# Nanobody mutants against an LprI domain protein

The target is the lysozyme inhibitor LprI N-terminal domain-containing protein from a candidate division NC10 bacterium.

Target sequence: MAACLLGTVWAAPSGRAQAELDCARPAQGRELIARLRLAEIEGAEDIHRAAMWDAFGRCPEAQAGGPCRAATRERFEAEWERKRAQIEAKYRTVLSDFERRCRGILSRGRSWPPRAAS

Starting nanobody, numbered sequentially rather than by an antibody scheme: EVQLVESGGGLVQPGGSLRLSCAASGFTISDYRMAWFRQAPGKEREFVAESLLVGLVMYGASVVGRFTMSRDDSKNTVYLQMNSLRAEDTAVYYCAALRRGSTSDDFDYWGQGTLVTVSS

The two are predicted to dock like this:
């Protein structure tokens, strides 16, 4: 399950659908990007919470709410905030790149002169 | 030294297929947005395809469904598979690269181009 969401390869559940973006349909493109973002956040959160519960199992106290479990939860919640922020930043970049390119194409895609490799 | 080298162009009949390669040196393609453009005689340069993060590829409307862009990070190379070729696909095809995070509307590096001719 996680590999489909974390591998960044868009699976095509209805046959030939590909992870394709088209500037003639910018709303559909924004929607696709938003759905991928949500799916990745949800998958990463599930994995992260499972890891936290596993770490609770390694605490020496028998009872929930002990100092080891409290410290573990605090650490895992801080790690999750960082991980979520990284995913959010990645998808902001994807959306910005999509919209910028589409603006250029809709403006006739001019001004891309060939340049020699330096 | 940064260099993009396209290859694989040639003469092909309508309905045929051709695969272009763009080998990059001097930088790692995973740090860049890689794209294909083309320019037919007497026409403005046209966007063909661009690889975005998370496995998404953006295509020009004239090629969507017929062309497929892919990449092989281990070979530092991007590809353009062109199927169901038509006469209007005749053009010089260029590979281009833009550093991720750049706010430029243009590309940092361009290859020299490879000619594709679709003719009976």

Every structure and every effect on binding described here comes from computation, with no experimental measurement behind it.

## 1. p.Glu50Ala + p.Tyr109His

The mutant p.Glu50Ala + p.Tyr109His ranks far worse than the starting design, which remains the template, the best design so far. In the template, binder Glu50 in CDR2 forms a salt bridge with target Arg101, while binder Tyr109 in CDR3 has no consistent partner. The mutant cannot be placed reliably on the target. Losing the charge pair is the likelier cause, although the two mutations are not tested separately.

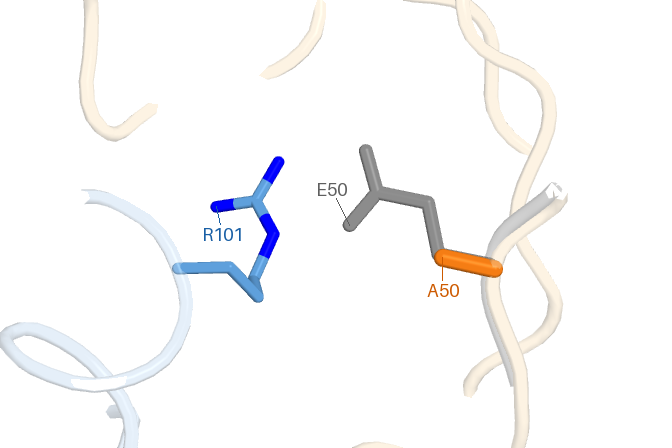
The p.Glu50Ala site near target Arg101, with the mutant laid onto the template's pose, the old side chain gray, the new one orange and the target blue. Dashes in these pictures mark polar contacts in a single prediction; the text counts only contacts that most of the models share.

## 2. p.Thr103Met + p.Asp106Tyr

Together, p.Thr103Met + p.Asp106Tyr are predicted to diminish binding, and the template is unchanged. Both positions lie in CDR3, where Thr103 makes no lasting contact and Asp106 only grazes target Ser111. The mutant's binding geometry is uncertain, and such sparse contacts do not explain the decline.

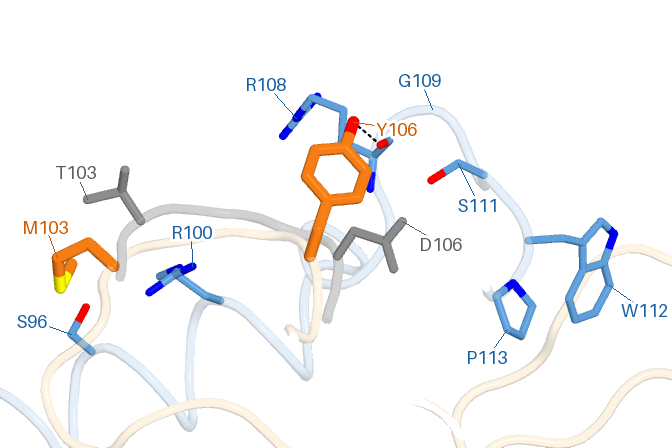
The mutations p.Thr103Met + p.Asp106Tyr, with target residues including Arg100, Arg108, Ser111 and Trp112.

## 3. p.Asp105Ser

With p.Asp105Ser, predicted affinity falls, so the mutation is dropped. Binder Asp105 in CDR3 forms a salt bridge with target Arg100. Serine is polar but uncharged, which suggests that the negative charge matters here, though the mutant gives no dependable pose in which to check this.

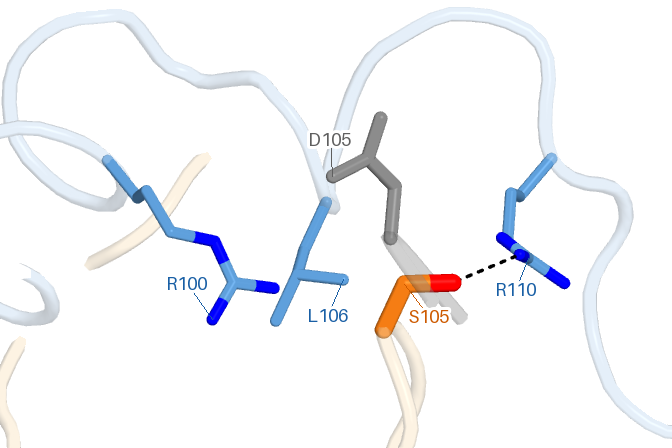
The p.Asp105Ser site beside target Arg100, Leu106 and Arg110.

## 4. p.Leu56Phe

The modelled interface improves with p.Leu56Phe, and this mutant becomes the template. Binder Leu56 in CDR2 rests against target Ala19, Leu21 and Leu36. Phenylalanine keeps those neighbors and also reaches Leu32, Ile33, Tyr91 and Val94 on the target's helices. The larger ring appears to fill a hydrophobic pocket that leucine only partly occupies. Nearby, binder Leu52 gains contact with target Asp97, while binder Leu53 leaves target Val94.

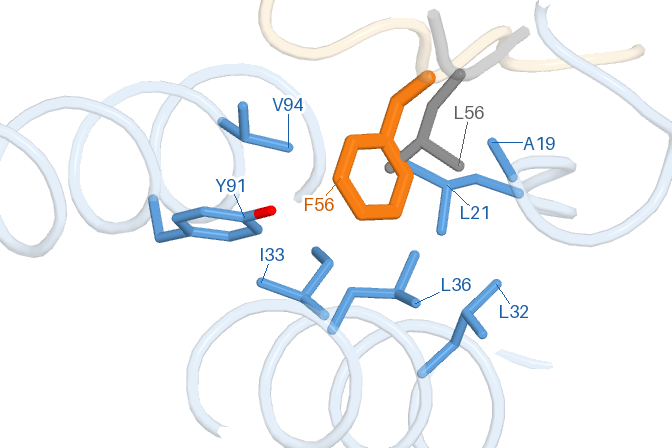
The p.Leu56Phe site among target Ala19, Leu21, Leu32, Ile33, Leu36, Tyr91 and Val94.

## 5. p.Tyr59Thr

The mutation p.Tyr59Thr is computed to be unfavorable and is not kept. Binder Tyr59 in CDR2 lies against target Glu20 and makes a backbone-to-backbone hydrogen bond with target Leu21. Threonine preserves the bond but loses the Glu20 contact, probably because it is too short. Contacts also disappear between binder Arg45 and target Pro114, and between binder Leu52 and target Phe98.

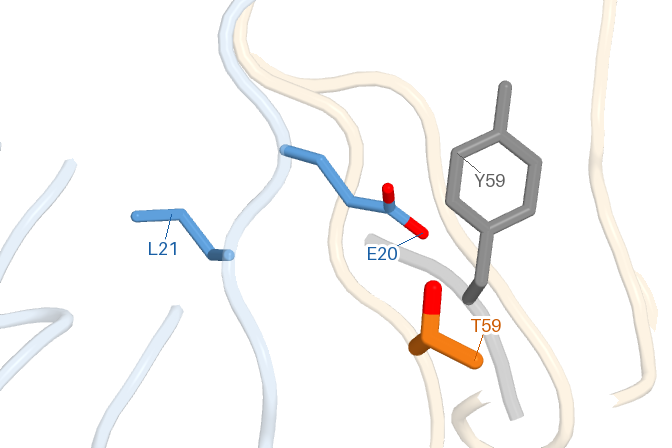
The p.Tyr59Thr site with target Glu20 and Leu21.

## 6. p.Ser104Trp

Predicted affinity falls sharply with p.Ser104Trp, and the template stands. Binder Ser104 in CDR3 only brushes target Arg101, and the mutant has no trustworthy pose. The bulky indole may crowd the interface or reshape the loop, but the contacts cannot establish either explanation.

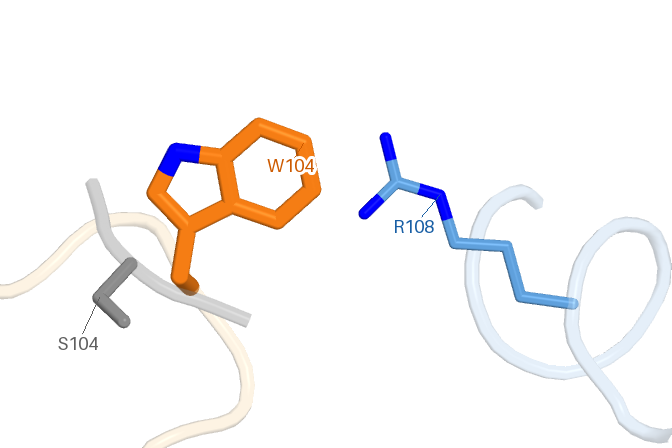
The p.Ser104Trp site near target Arg108.

## 7. p.Val54Asn

The mutant p.Val54Asn ranks worse and is set aside. At this CDR2 position, valine and asparagine both sit against target Lys90 and Tyr91, so no lost partner accounts for the result. A nonpolar side chain may suit the lysine's hydrocarbon stem and the tyrosine ring better than an amide, which is costly to remove from water.

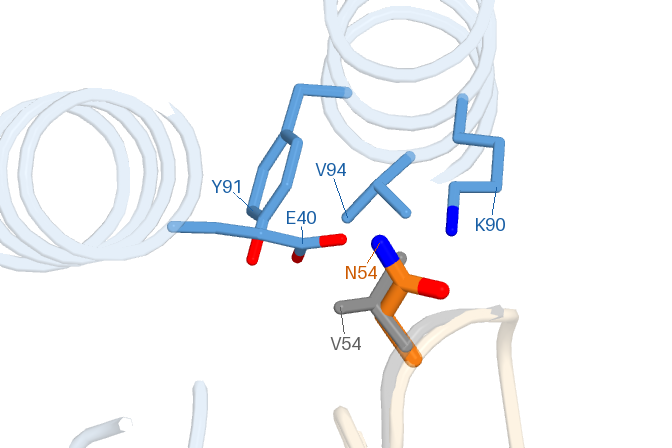
The p.Val54Asn site with target Glu40, Lys90, Tyr91 and Val94.

## 8. p.Phe56Leu + p.Met58Phe

With p.Phe56Leu + p.Met58Phe, the modelled interface deteriorates greatly, and neither mutation is carried forward. The first removes the ring from the target's hydrophobic pocket. The second puts a rigid ring where the flexible CDR2 residue Met58 meets target Leu21, Phe98 and Arg101. No reliable pose emerges. The reversal presumably gives up the earlier gain, and since the starting design could be placed with Leu56, binder Phe58 may add a difficulty of its own.

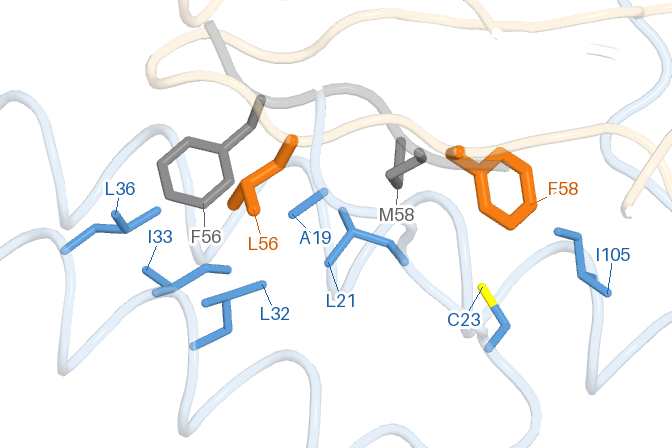
The mutations p.Phe56Leu + p.Met58Phe, with target residues including Leu21, Cys23, Leu32, Ile33 and Leu36.

## 9. p.Gly55Glu

The mutation p.Gly55Glu is computed to be strongly unfavorable, so glycine stays. Binder Gly55 in CDR2 makes only glancing contact with target Ala19. Glutamate gains a backbone hydrogen bond to that residue and a salt bridge with target Lys90, but it also approaches the negatively charged target Glu40. The pose shifts and, among other changes, binder Val54 loses target Tyr91 while gaining a hydrogen bond to target Gln18. Charge repulsion or the loss of glycine's backbone freedom may outweigh the new interactions.

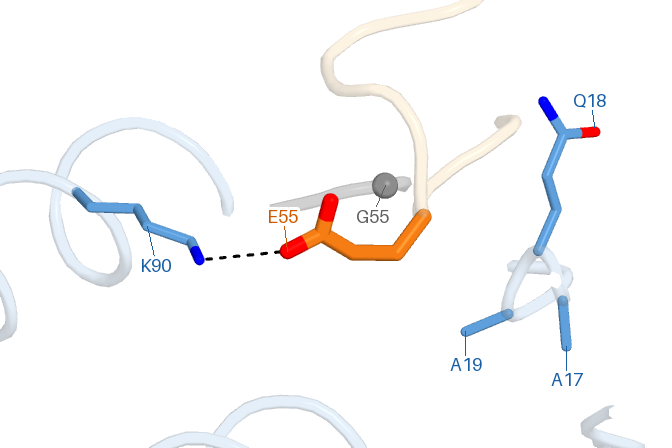
The p.Gly55Glu site with target Ala17, Gln18, Ala19 and Lys90.

## 10. p.Tyr59Leu

Introducing p.Tyr59Leu is predicted to diminish binding, and the template keeps its tyrosine. Leucine retains both the contact with target Glu20 and the backbone bond to target Leu21. As with threonine, however, binder Arg45 loses target Pro114 and binder Leu52 loses target Phe98, although binder Trp110 now meets target Pro113. Touching Glu20 is evidently not enough, and the two replacements suggest that tyrosine helps seat the wider interface.

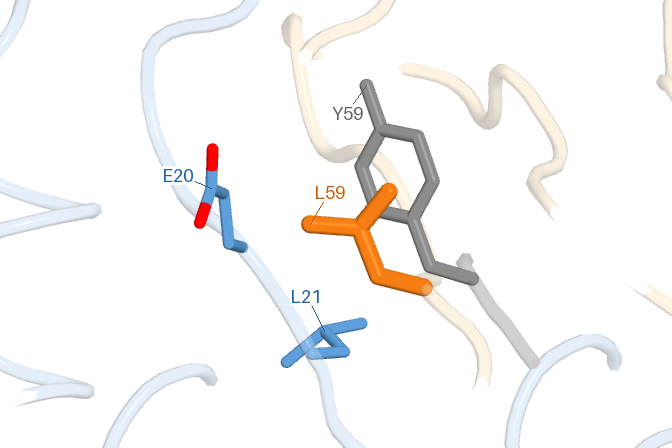
The p.Tyr59Leu site beside target Glu20 and Leu21.

## 11. p.Phe56Tyr

The mutant p.Phe56Tyr ranks far worse and is discarded. Binder Phe56 is surrounded by largely nonpolar target side chains, including Leu21, Ile33, Leu36 and Val94. Tyrosine adds only a hydroxyl, which may lack room or a suitable hydrogen-bond partner there. This remains an inference because the mutant's placement is unresolved.

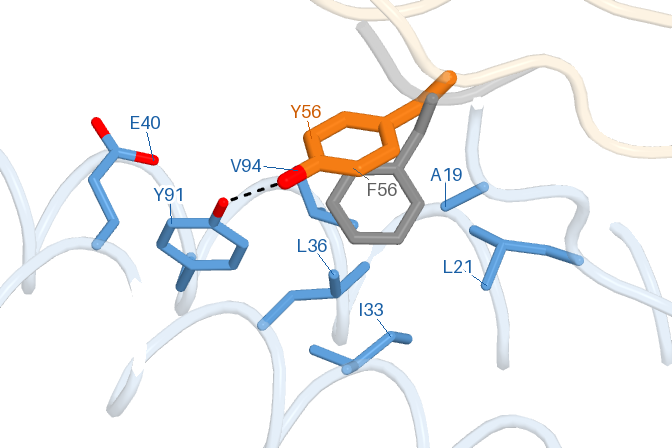
The p.Phe56Tyr site among target Ala19, Leu21, Ile33, Leu36, Glu40, Tyr91 and Val94.

## 12. p.Phe56Met

With p.Phe56Met, predicted affinity falls steeply, leaving the template as it is. The pocket contacts of binder Phe56 give way to a complex that cannot be modelled with confidence. Methionine is hydrophobic but slender and flexible, so the pocket seems to favor the breadth and rigidity of a ring as well as nonpolar character.

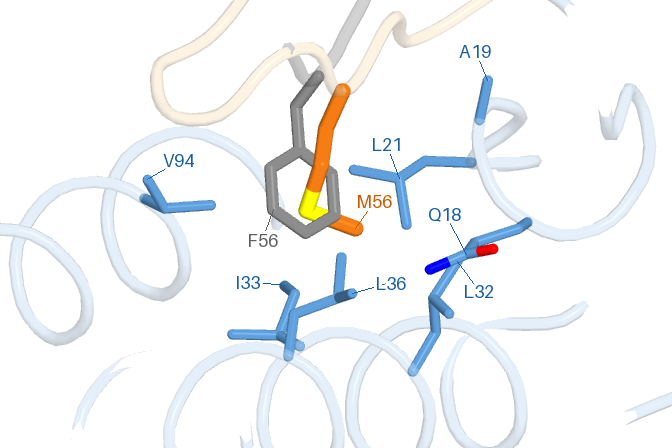
The p.Phe56Met site, with target residues including Leu21, Leu32, Ile33, Leu36 and Val94.

## 13. p.Met58Ile

The mutation p.Met58Ile is predicted to boost binding and joins Phe56 in the template. Isoleucine keeps methionine's contacts with target Leu21, Phe98 and Arg101, and adds target Asp97. As the pose shifts, binder Tyr59 gains a backbone hydrogen bond with target Cys23, binder Ala61 settles against that cysteine, and binder Glu50 rests against target Arg101. In exchange, binder Arg33 and Leu52 lose packing against target Asp97, and Leu52 also leaves target Phe98. The compact, branched side chain may let CDR2 fit more closely along the target's strand.

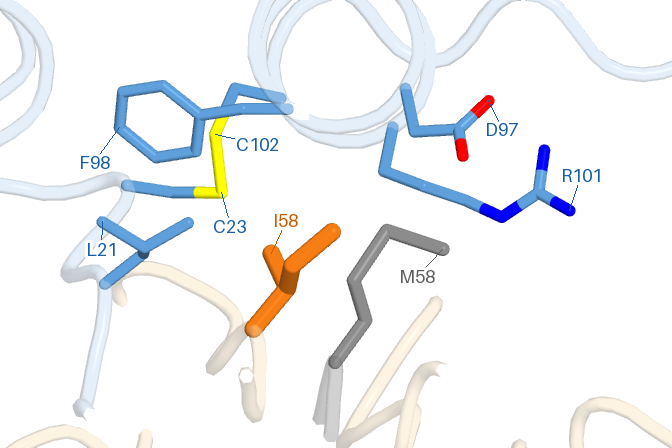
The p.Met58Ile site among target Leu21, Cys23, Asp97, Phe98, Arg101 and Cys102.

## 14. p.Ser102Asp

Predicted affinity is essentially unchanged by p.Ser102Asp, and the template is retained. Neither serine nor aspartate at this CDR3 position holds a steady contact with the target, which fits the neutral result. Binder Glu50 loses its packing against target Arg101 at no evident cost.

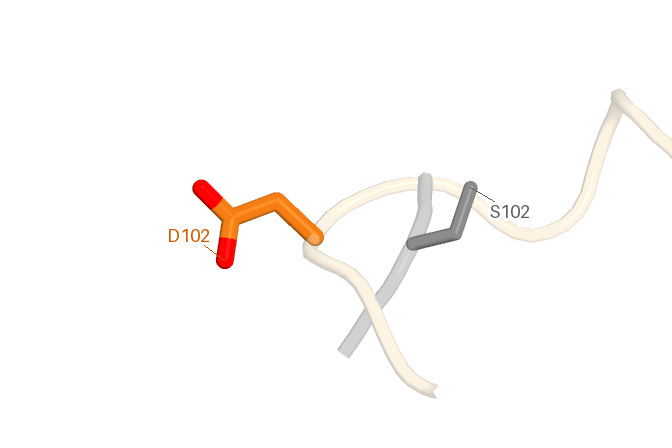
The p.Ser102Asp site, with the template laid onto the mutant's pose and no target residue close enough to draw.

## 15. p.Phe56Ile

The modelled interface deteriorates severely with p.Phe56Ile, so phenylalanine stays. In the current template, binder Phe56 touches target Ala19, Leu21, Leu36, Tyr91 and Val94, and isoleucine fails to reach Ala19 and Tyr91. Binder Arg33 and Leu52 regain packing against target Asp97, but binder Ile58 loses it, and binder Ala61 leaves target Cys23. Like leucine and methionine, isoleucine probably fills the pocket less completely than the ring.

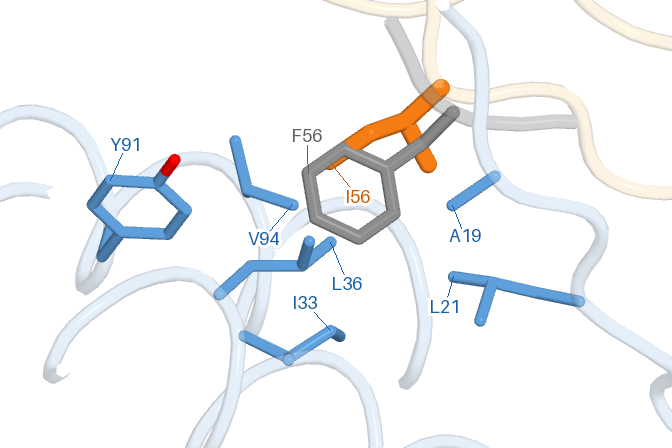
The p.Phe56Ile site among target Ala19, Leu21, Ile33, Leu36, Tyr91 and Val94.

## 16. p.Ser102Asp + p.Thr103Pro

The mutant p.Ser102Asp + p.Thr103Pro ranks better and becomes the template. Beforehand, binder Thr103 makes a backbone hydrogen bond to target Arg100, and binder Ser102 has no stable partner. Afterward, both new residues merely skim Arg100. The pose shifts, bringing binder Arg33 and Leu52 against target Asp97 and binder Leu53 against target Thr93. Losses include the backbone bond between binder Gly55 and target Ala19.

Since p.Ser102Asp alone is neutral, the gain probably depends on proline, by itself or together with the aspartate. The local contacts do not explain it, but proline restricts the backbone and may hold CDR3 in a useful shape.

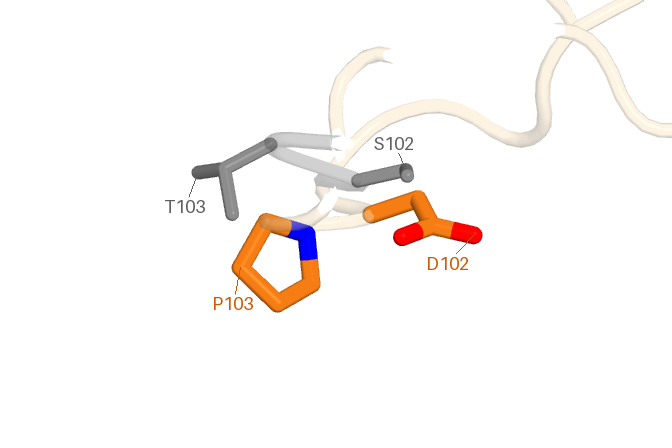
The mutations p.Ser102Asp + p.Thr103Pro, with the earlier binder laid onto the mutant's pose and no target residue close enough to draw.

## 17. p.Leu53Phe + p.Asp105Thr

The pair p.Leu53Phe + p.Asp105Thr is computed to be unfavorable and is not adopted. In CDR2, Leu53 touches target Thr93, whereas phenylalanine finds no consistent partner. Binder Asp105, which now forms salt bridges with target Arg101 and Arg108, becomes a threonine that lies against target Arg100 and hydrogen-bonds to target Ser107. The pose moves, with binder Val54 losing target Tyr91 and binder Phe56 losing target Leu32. A cost for removing the charge would agree with p.Asp105Ser, but either mutation could be responsible.

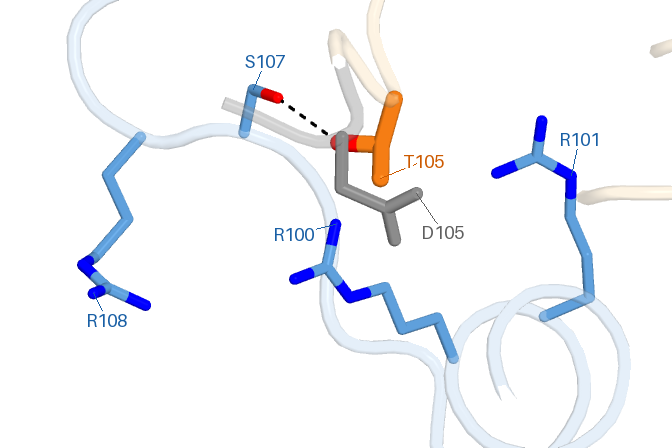
The p.Asp105Thr site with target Arg100, Arg101, Ser107 and Arg108.

## The final design and what the predictions favor

The best design carries p.Leu56Phe + p.Met58Ile + p.Ser102Asp + p.Thr103Pro. It ranks far better than the start, and its interface is predicted with moderate confidence.

Final sequence: EVQLVESGGGLVQPGGSLRLSCAASGFTISDYRMAWFRQAPGKEREFVAESLLVGFVIYGASVVGRFTMSRDDSKNTVYLQMNSLRAEDTAVYYCAALRRGDPSDDFDYWGQGTLVTVSS

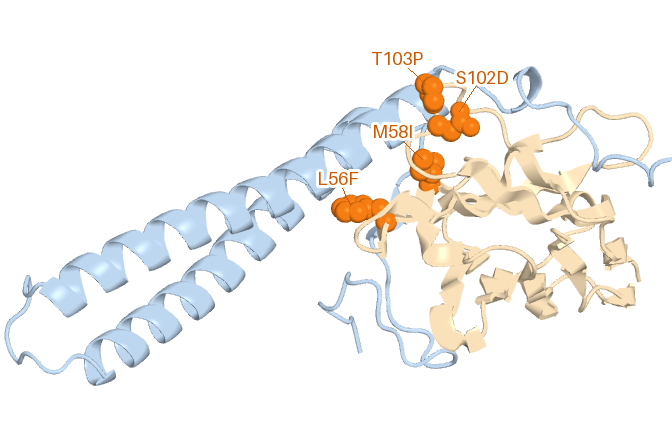
The whole final complex, with the target pale blue, the binder pale orange and the side chains that differ from the start as orange spheres.

The predictions favor an interface built around CDR2. The clearest preference is for phenylalanine at binder position 56, in the pocket lined by target Ala19, Leu21, Leu32, Ile33, Leu36, Tyr91 and Val94. Beside it, binder Val57 and Tyr59 pair their backbones with the target strand at Ala19 and Leu21. Isoleucine is preferred at binder position 58, against target Leu21, Phe98 and Arg101, along with tyrosine at 59, nonpolar valine at 54 and glycine at 55.

Around this core, the models favor complementary charges: binder Arg33 with target Asp97, binder Glu50 with target Arg101, and binder Asp105 with target Arg101 and Arg108. Of these binder residues, only Asp105 is tested on its own. In CDR3, Pro103 is favored in the company of Asp102.

On the binder, the predictions argue against aliphatic or hydroxyl-bearing replacements for Phe56, smaller side chains at 59, an amide at 54, glutamate at 55, tryptophan at 104 and loss of the negative charge at 105.